The target is VacJ from Bacteroidota, and the sequence used here may cover just one domain of the protein. Its binding site centres on a helix end and the loop that follows, with a second, acidic loop alongside. The binder is a 77-residue minibinder. All structures and outcomes here are computed rather than measured, with each effect taken from a comparison of modelled interfaces.

Target sequence: MSIQITIITMLDDDFKNLKRSAIVMVPKQPFFDWLLAHDPDTVIEDEIRTGNIYLLPDYETRQQMETWLRKNFSELFEEELFGWYIDEAMWPKHRTFKMFGEWFSYSLYPMVFDTQKGMIEKL

Starting binder sequence: GKKERAEELYEEVKEIAKIMGRAMILMRGEAYADRYLETGDEEDLDVAIIYYELVAKWDPSLKEEAENKIEELKALR

Predicted structure:
């Protein structure tokens, strides 16, 4: 009896506040122009226009997240390009932070809440 | 025959898709499925299914989603 009561497994998850910050990246017209230049038959649906979310280290301030982004934008840019073409020869060259800002709008969020129980699976 | 055309079509789509990322392959599959619904061209349905088969094979994180879509598309026949 007491063993069952005292065995408090990981079933009691605190799913409200993740130890992560987040960036939402939404592609802008230069990204779509690039897709259409390589494949004029590309269909730009509304779902594509909503973009992707990426989890960052747990930061408290916008300045901390912007500092991280200035150091790491290349990987985010490449992840977006890789989703459409895996051949790096097809990617834009000389990808600067200025170009990153021209190709994506982004929003930074210091807090991320998870409404679900259980562990997040990474595939 | 029909078997030879099916094999030719698969290889044609595979060659085109091998430089594509997961988002492009999914977009192409959906576009061809939509075109089939609009026109009734059976080869458009075949192409849509092939794109989903390729992404299921090449990207394990999308396998279940792609296989569900393939079953949905096959039911349109």
């Amino acid at each position: 009896m007491s063993i069952q009561i005292t065995i408090i497994t990981m079933l009691d998850d605190d799913f409200k506040n993740l130890k992560r910050s987040a960036i939402v990246m939404v592609p802008k017209q230069p990204f779509f122009d690039w897709l259409l230049a390589h494949d004029p038959d590309t269909v730009i649906e509304d779902e594509i226009r909503t973009g992707n979310i990426y989890l960052l280290p747990d930061y408290e301030t916008r300045q901390q997240m912007e500092t991280w982004l200035r150091k790491n934008f290349s990987e985010l840019f490449e992840e977006e390009l890789f989703g459409w073409y895996i051949d790096e020869a097809m990617w834009p060259k000389h990808r600067t932070f200025k170009m990153f800002g021209e190709w994506f709008s982004y929003s930074l969020y210091p807090m991320v809440f998870d409404t679900q129980k259980g562990m997040i699976e990474k595939l | 025959g029909k078997k030879e055309r099916a094999e030719e079509l698969y290889e044609e789509v595979k060659e085109i898709a091998k430089i594509m990322g997961r988002a492009m392959i999914l977009m192409r599959g959906e576009a061809y499925a939509d075109r089939y619904l609009e026109t009734g061209d059976e080869e458009d349905l075949d192409v849509a299914i092939i794109y989903y088969e390729l992404v299921a094979k090449w990207d394990p994180s999308l396998k279940e989603e792609a296989e569900n879509k393939i079953e949905e598309l096959k039911a349109l026949r």

The binder meets the target mainly through the loop holding Ile19 and Gly21 and through its second helix, which begins at Arg22. These lie along target residues Gly83 to Ile86 and reach across to the loop around Asp39. Each round is made from, and compared with, the baseline, meaning the best design so far.

## Round 1: R28H

With R28H the design is predicted to bind worse. Binder Arg28, on the second helix, forms a salt bridge with target Asp39, which the shorter, mostly neutral histidine only grazes. Binder Ile19 also loses contact with target Met90. The missing charge pair is the likely cost, and arginine stays.

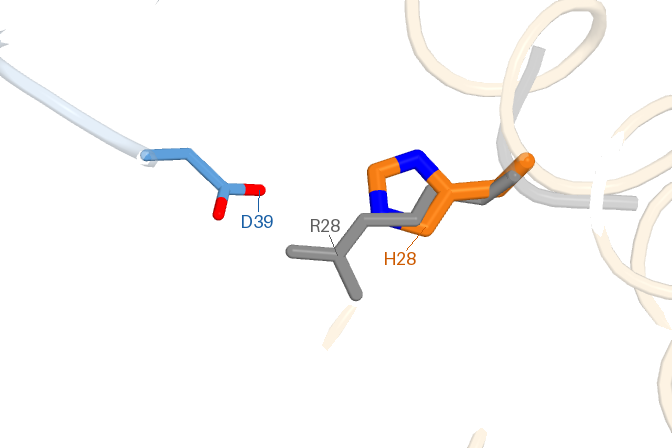
R28H beside target Asp39, with the old side chain in gray, the new one in orange and target residues in blue. Here and below, any dashes link polar atoms that lie close in one sampled model; a bond that most other predictions lack is treated as absent in the text.

## Round 2: G21N

G21N sends computed binding sharply down. Binder Gly21, in the loop just before the second helix, makes a backbone hydrogen bond with target Trp84. With asparagine there is no reliable model of the complex, perhaps because so close an approach leaves no space for a side chain.

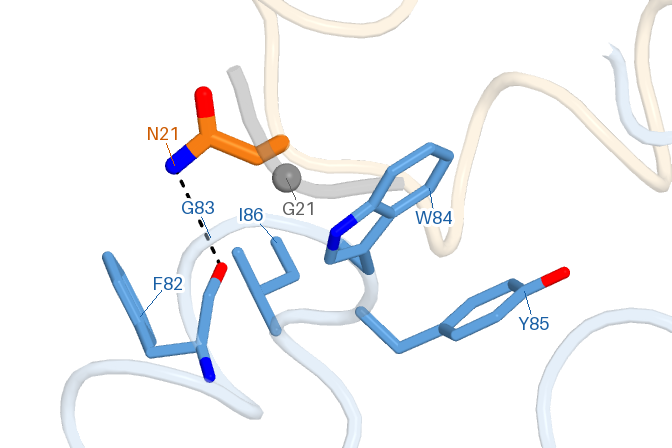
G21N with target residues Phe82 to Ile86.

## Round 3: G21Q

The G21Q variant is expected to be a much weaker binder. Glutamine holds its amide farther from the backbone than asparagine does, yet the binder again cannot be placed with confidence. The extra reach apparently does not compensate for losing glycine next to target Trp84.

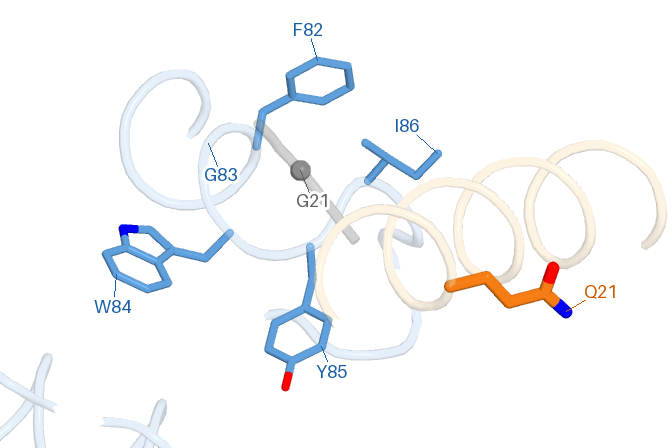
G21Q laid onto the baseline's pose, near target Phe82 to Ile86.

## Round 4: M24N

M24N is predicted to bind better and becomes the baseline. Binder Met24, early in the second helix, rests against target Trp84 and Tyr85 and has a backbone hydrogen bond with Gly83. Asparagine gives up Tyr85 but keeps the rest and adds a hydrogen bond to the backbone of Trp84. Binder Met27 and Ala31 also gain contact with target Glu45 and Val43, respectively. The gain may come from pairing a polar side chain with exposed target backbone.

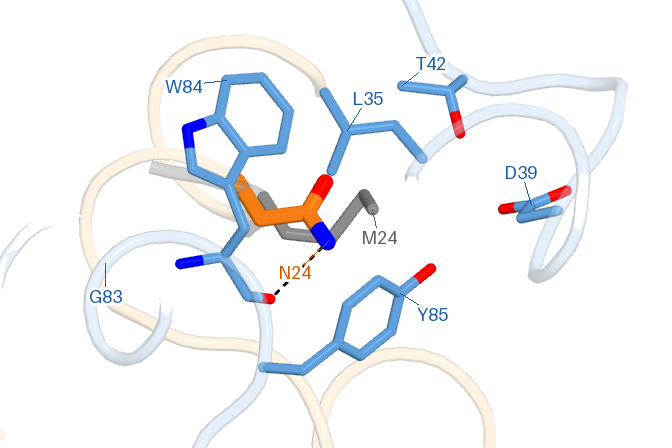
M24N among target Asp39, Thr42, Gly83, Trp84 and Tyr85.

## Round 5: G21T

Computed binding falls steeply with G21T, which yields no dependable pose. Threonine branches right next to the backbone, and probably crowds the spot where binder Gly21 bonds to target Trp84.

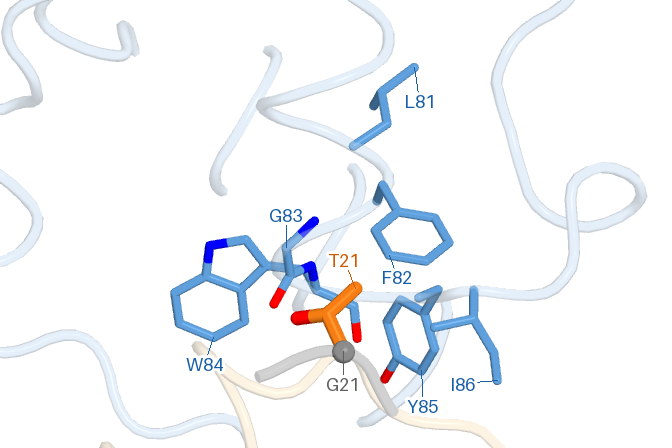
G21T superimposed on the baseline's pose, beside target Leu81 to Ile86.

## Round 6: N24I

N24I is predicted to bind far worse. The modelled placement becomes uncertain, so there are no new contacts to read. Isoleucine cannot make the side-chain hydrogen bond that binder Asn24 offers the backbone of target Trp84. Methionine is tolerated without it, though, so isoleucine's rigid, branched shape is a likely part of the problem.

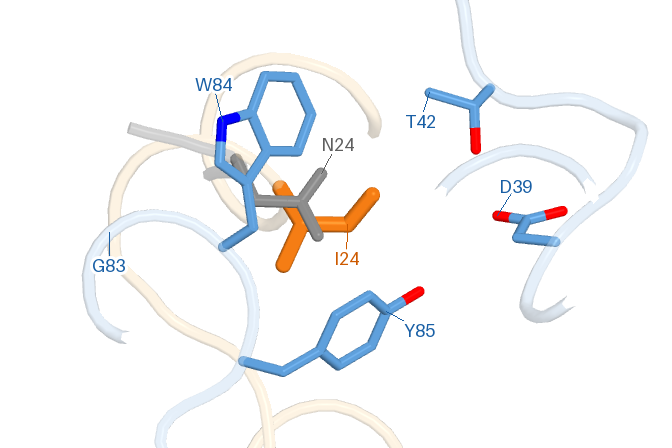
N24I with target Asp39, Thr42 and Gly83 to Tyr85.

## Round 7: R28G

A far weaker binder is expected from R28G. Glycine removes the side chain that pairs with target Asp39, and no trustworthy pose remains. It also tends to destabilise helices, which could explain why it fares worse than histidine did here.

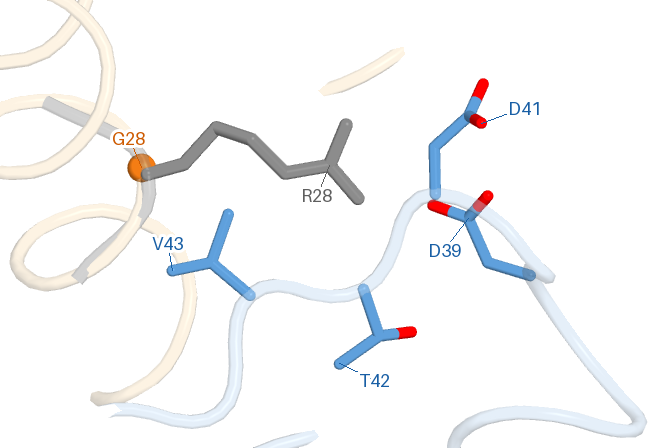
R28G laid onto the baseline's pose, facing target Asp39, Asp41, Thr42 and Val43.

## Round 8: I19V

I19V leaves computed binding about the same. In the binder's loop, valine keeps isoleucine's contacts with target Tyr85 and Met90 and its backbone hydrogen bond with Ile86. A slightly smaller hydrophobic residue seems sufficient, but with no gain the baseline keeps Ile19.

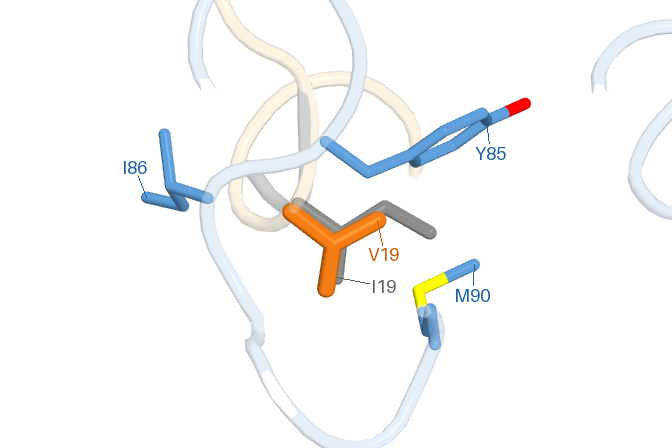
I19V against target Tyr85, Ile86 and Met90.

## Round 9: A31G

With A31G the design is predicted to bind about as well as the baseline. Binder Ala31, farther along the second helix, touches target Val43, while glycine only brushes Val43 and Glu45. That small contact appears to matter little, and the replacement is not kept.

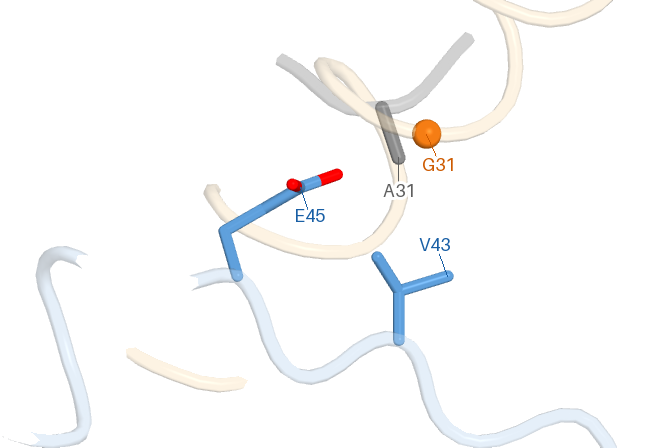
A31G near target Val43 and Glu45.

## Round 10: A23Y and A31L

Together, A23Y and A31L make computed binding go up, and both enter the baseline. Near the start of the binder's second helix, Tyr23 retains alanine's backbone hydrogen bond with target Gly83 and its packing against Gly83 and Trp84. It also reaches Ile48 and hydrogen bonds to Asn52. Binder Leu31 contacts target Val43, as alanine did.

Elsewhere, binder Asn24 loses its backbone bond with target Gly83, and binder Glu30 comes near the like charge of target Glu45. Larger side chains may fill the interface more fully, but neither replacement can be credited alone.

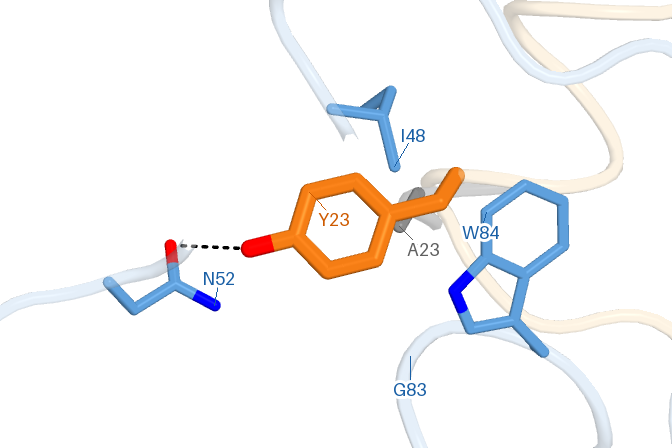
A23Y among target Ile48, Asn52, Gly83 and Trp84.

## Round 11: Y23F

Y23F is expected to be neither a stronger nor a weaker binder. Without the hydroxyl, binder residue 23 loses its hydrogen bond to target Asn52 but keeps its contacts with Ile48, Gly83 and Trp84. That bond therefore seems to add little.

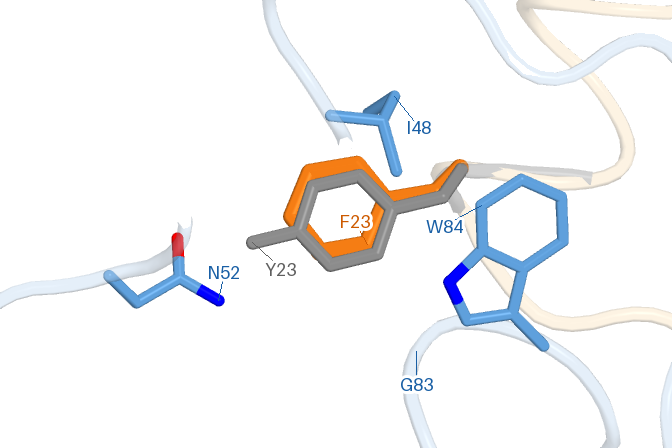
Y23F with target Ile48, Asn52, Gly83 and Trp84.

## Round 12: Y23M

Computed binding holds roughly steady with Y23M. Methionine gives up both target Ile48 and Asn52, while still bonding to the backbone of Gly83 and lying against Gly83 and Trp84. An aromatic ring appears optional at this binder position, though the baseline retains tyrosine.

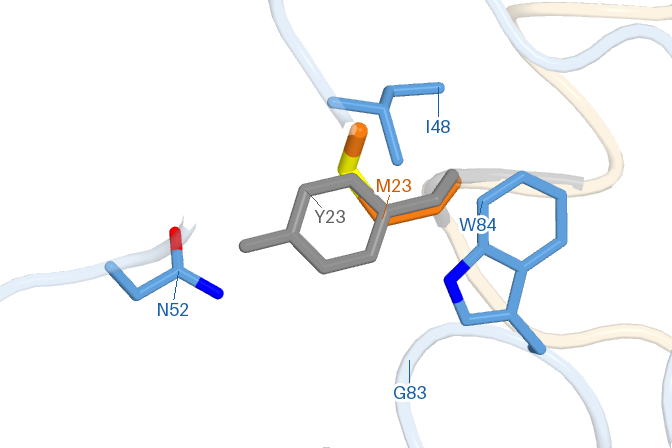
Y23M alongside target Ile48, Asn52, Gly83 and Trp84.

## Round 13: K18N and E30M

The pair K18N and E30M is predicted to bind much as the baseline does. Binder residue 18, at the end of the first helix, only skims target Ile86 as either lysine or asparagine. On the second helix, Met30 trades the like-charge approach to target Glu45 for a packing contact. Relieving that repulsion brings no net gain in this pairing, and neither replacement is carried forward.

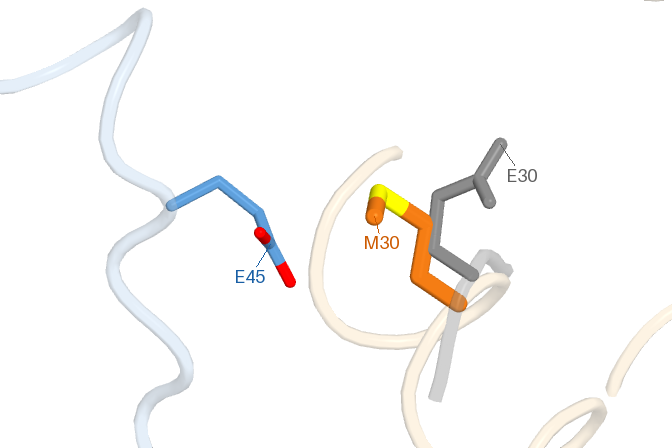
E30M next to target Glu45.

## Round 14: G21L

G21L is expected to be a far weaker binder, and the complex has no convincing arrangement. Hydrophobic leucine does no better than the polar residues in place of binder Gly21. This suggests that the difficulty beside target Trp84 is space or backbone shape, rather than polarity.

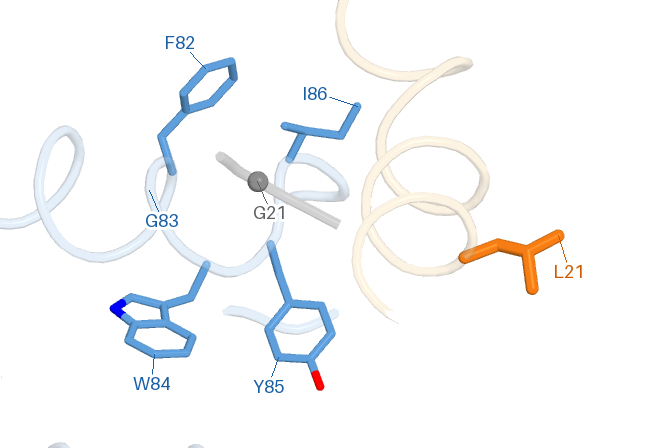
G21L placed on the baseline's pose, by target Phe82 to Ile86.

## Round 15: G21V

G21V also brings a large drop in computed binding, with the binder's position left uncertain. Even compact valine may be too bulky for the backbone pairing with target Trp84, or unable to adopt a loop conformation open to glycine.

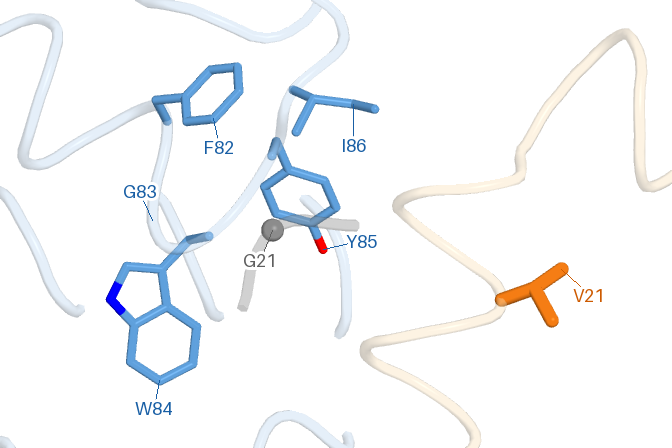
G21V overlaid on the baseline's pose, with target Phe82 to Ile86.

## Round 16: R22H

After R22H the design is predicted to bind much worse. Binder Arg22 opens the second helix with a salt bridge to target Glu79 and a backbone hydrogen bond with Gly83. Histidine loses both and has only marginal contact with Gly83.

Binder Asn24 regains its backbone bond with Gly83, but binder Ile19, Tyr23 and Met27 lose their links to target Tyr85, Asn52 and Val43, respectively. The spread of losses suggests that arginine helps seat the whole segment.

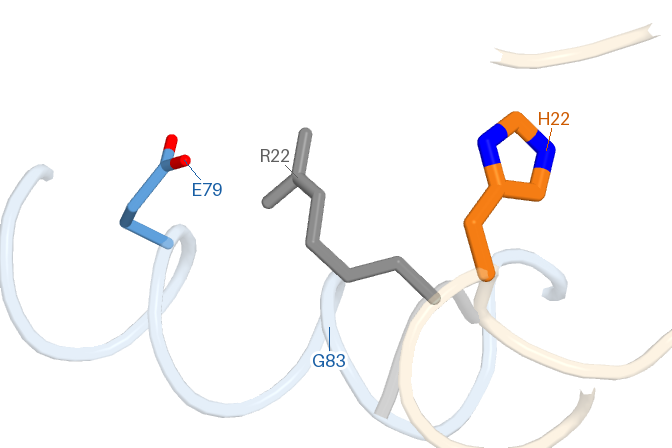
R22H near target Glu79 and Gly83.

## Round 17: N24E

N24E is expected to be a stronger binder and becomes the baseline. Binder Glu24 drops asparagine's hydrogen bond to the backbone of target Trp84 and forms one to Tyr85. It lies against Asp39, Trp84 and Tyr85, while binder Met27 gains contact with target Thr42. A longer polar side chain seems to suit this spot, despite the like charge on Asp39.

Binder Ile19 and Tyr23 lose contact with target Tyr85 and Ile48, respectively, and binder Arg22 loses its salt bridge with target Glu79. That bridge is thus unlikely to explain the previous round by itself.

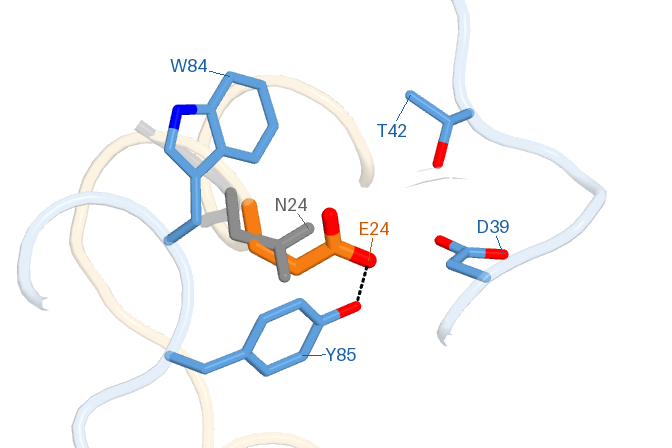
N24E among target Asp39, Thr42, Trp84 and Tyr85.

## Round 18: G21P and Y23P

Combining G21P and Y23P drives computed binding far down. The binder shifts, with Pro21 against target Trp84 and Tyr85 and Pro23 against Trp84. The backbone hydrogen bonds from these positions to Trp84 and Gly83 disappear, plausibly because proline has no amide hydrogen and constrains the chain.

Binder Ile19 and Arg22 also lose their backbone bonds with target Ile86 and Gly83, and binder Glu24 leaves target Asp39. Arg22 instead bonds to the backbone of target Phe82 and rests against Phe82 and Gly83. The share due to each proline is unknown.

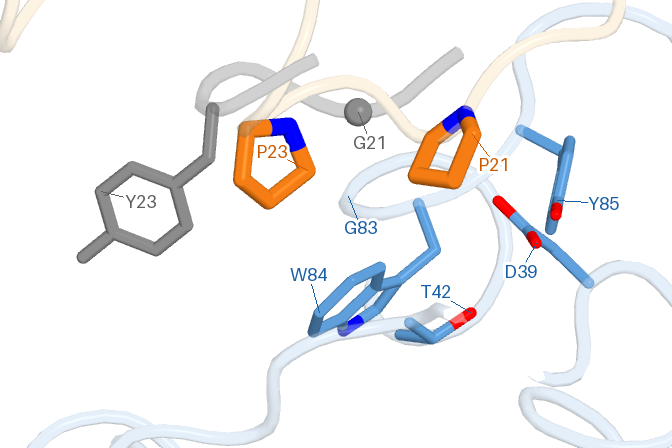
G21P and Y23P, with the old binder laid onto the new pose, near target Asp39, Thr42 and Gly83 to Tyr85.

## Round 19: I19E and M20F

With I19E and M20F in its loop, the binder is predicted to bind worse. Glu19 keeps the backbone hydrogen bond with target Ile86, but exchanges isoleucine's packing against Asp87 and Met90 for a like-charge approach to Asp87. Phe20 settles against target Tyr85, which methionine hardly reached, and binder Glu24 loses its hydrogen bond to that tyrosine. Either replacement could be responsible, and neither is kept.

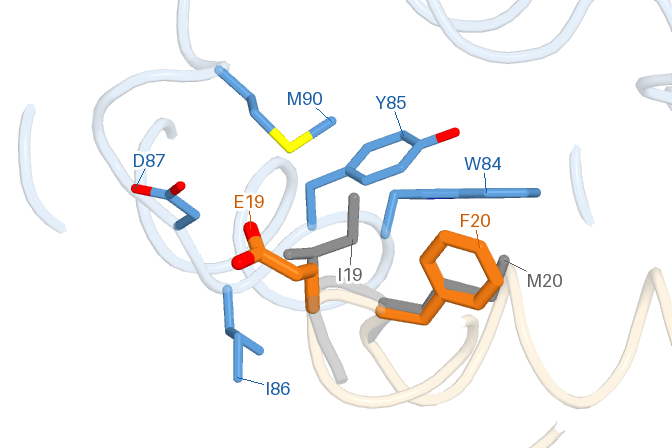
I19E and M20F with target Trp84 to Asp87 and Met90.

## The resulting design

The best design is the baseline set in round 17, carrying A23Y, M24E and A31L relative to the start. It is predicted to bind far better than the starting design, and its interface is modelled with confidence.

Final binder sequence: GKKERAEELYEEVKEIAKIMGRYEILMRGELYADRYLETGDEEDLDVAIIYYELVAKWDPSLKEEAENKIEELKALR

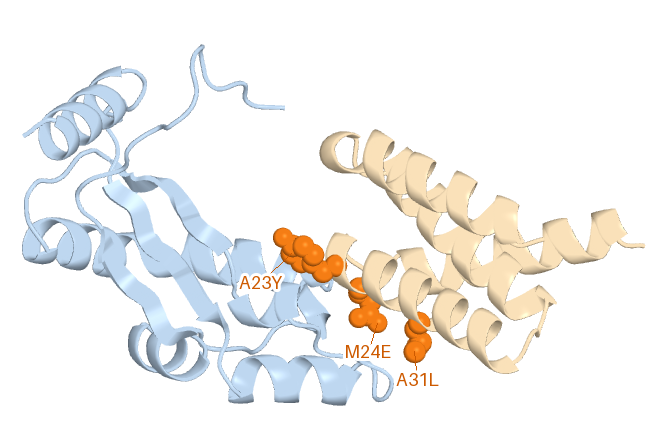
The whole final complex, with the target in pale blue, the binder in pale orange and side chains that differ from the start as orange spheres.

## What this target wants from a binder

The predictions favor close backbone pairing, with binder Ile19 bonded to target Ile86, Gly21 to Trp84, and Arg22 and Tyr23 to Gly83. Binder position 21 appears to need glycine. Arginine is favored at 22, and at 28, where it pairs with target Asp39.

At binder position 24, the predictions prefer a polar side chain that can hydrogen bond near target Trp84 and Tyr85, with glutamate doing best. Position 19 suits isoleucine or valine, and position 23 accepts tyrosine, phenylalanine or methionine against Gly83 and Trp84. Binder Met27 adds packing against target Thr42, while positions 18, 30 and 31 look more forgiving.

The modelled results argue against any side chain at binder position 21, isoleucine at 24, and exchanging either arginine for a shorter, neutral residue. They also disfavor prolines together at 21 and 23, and glutamate at 19 combined with phenylalanine at 20.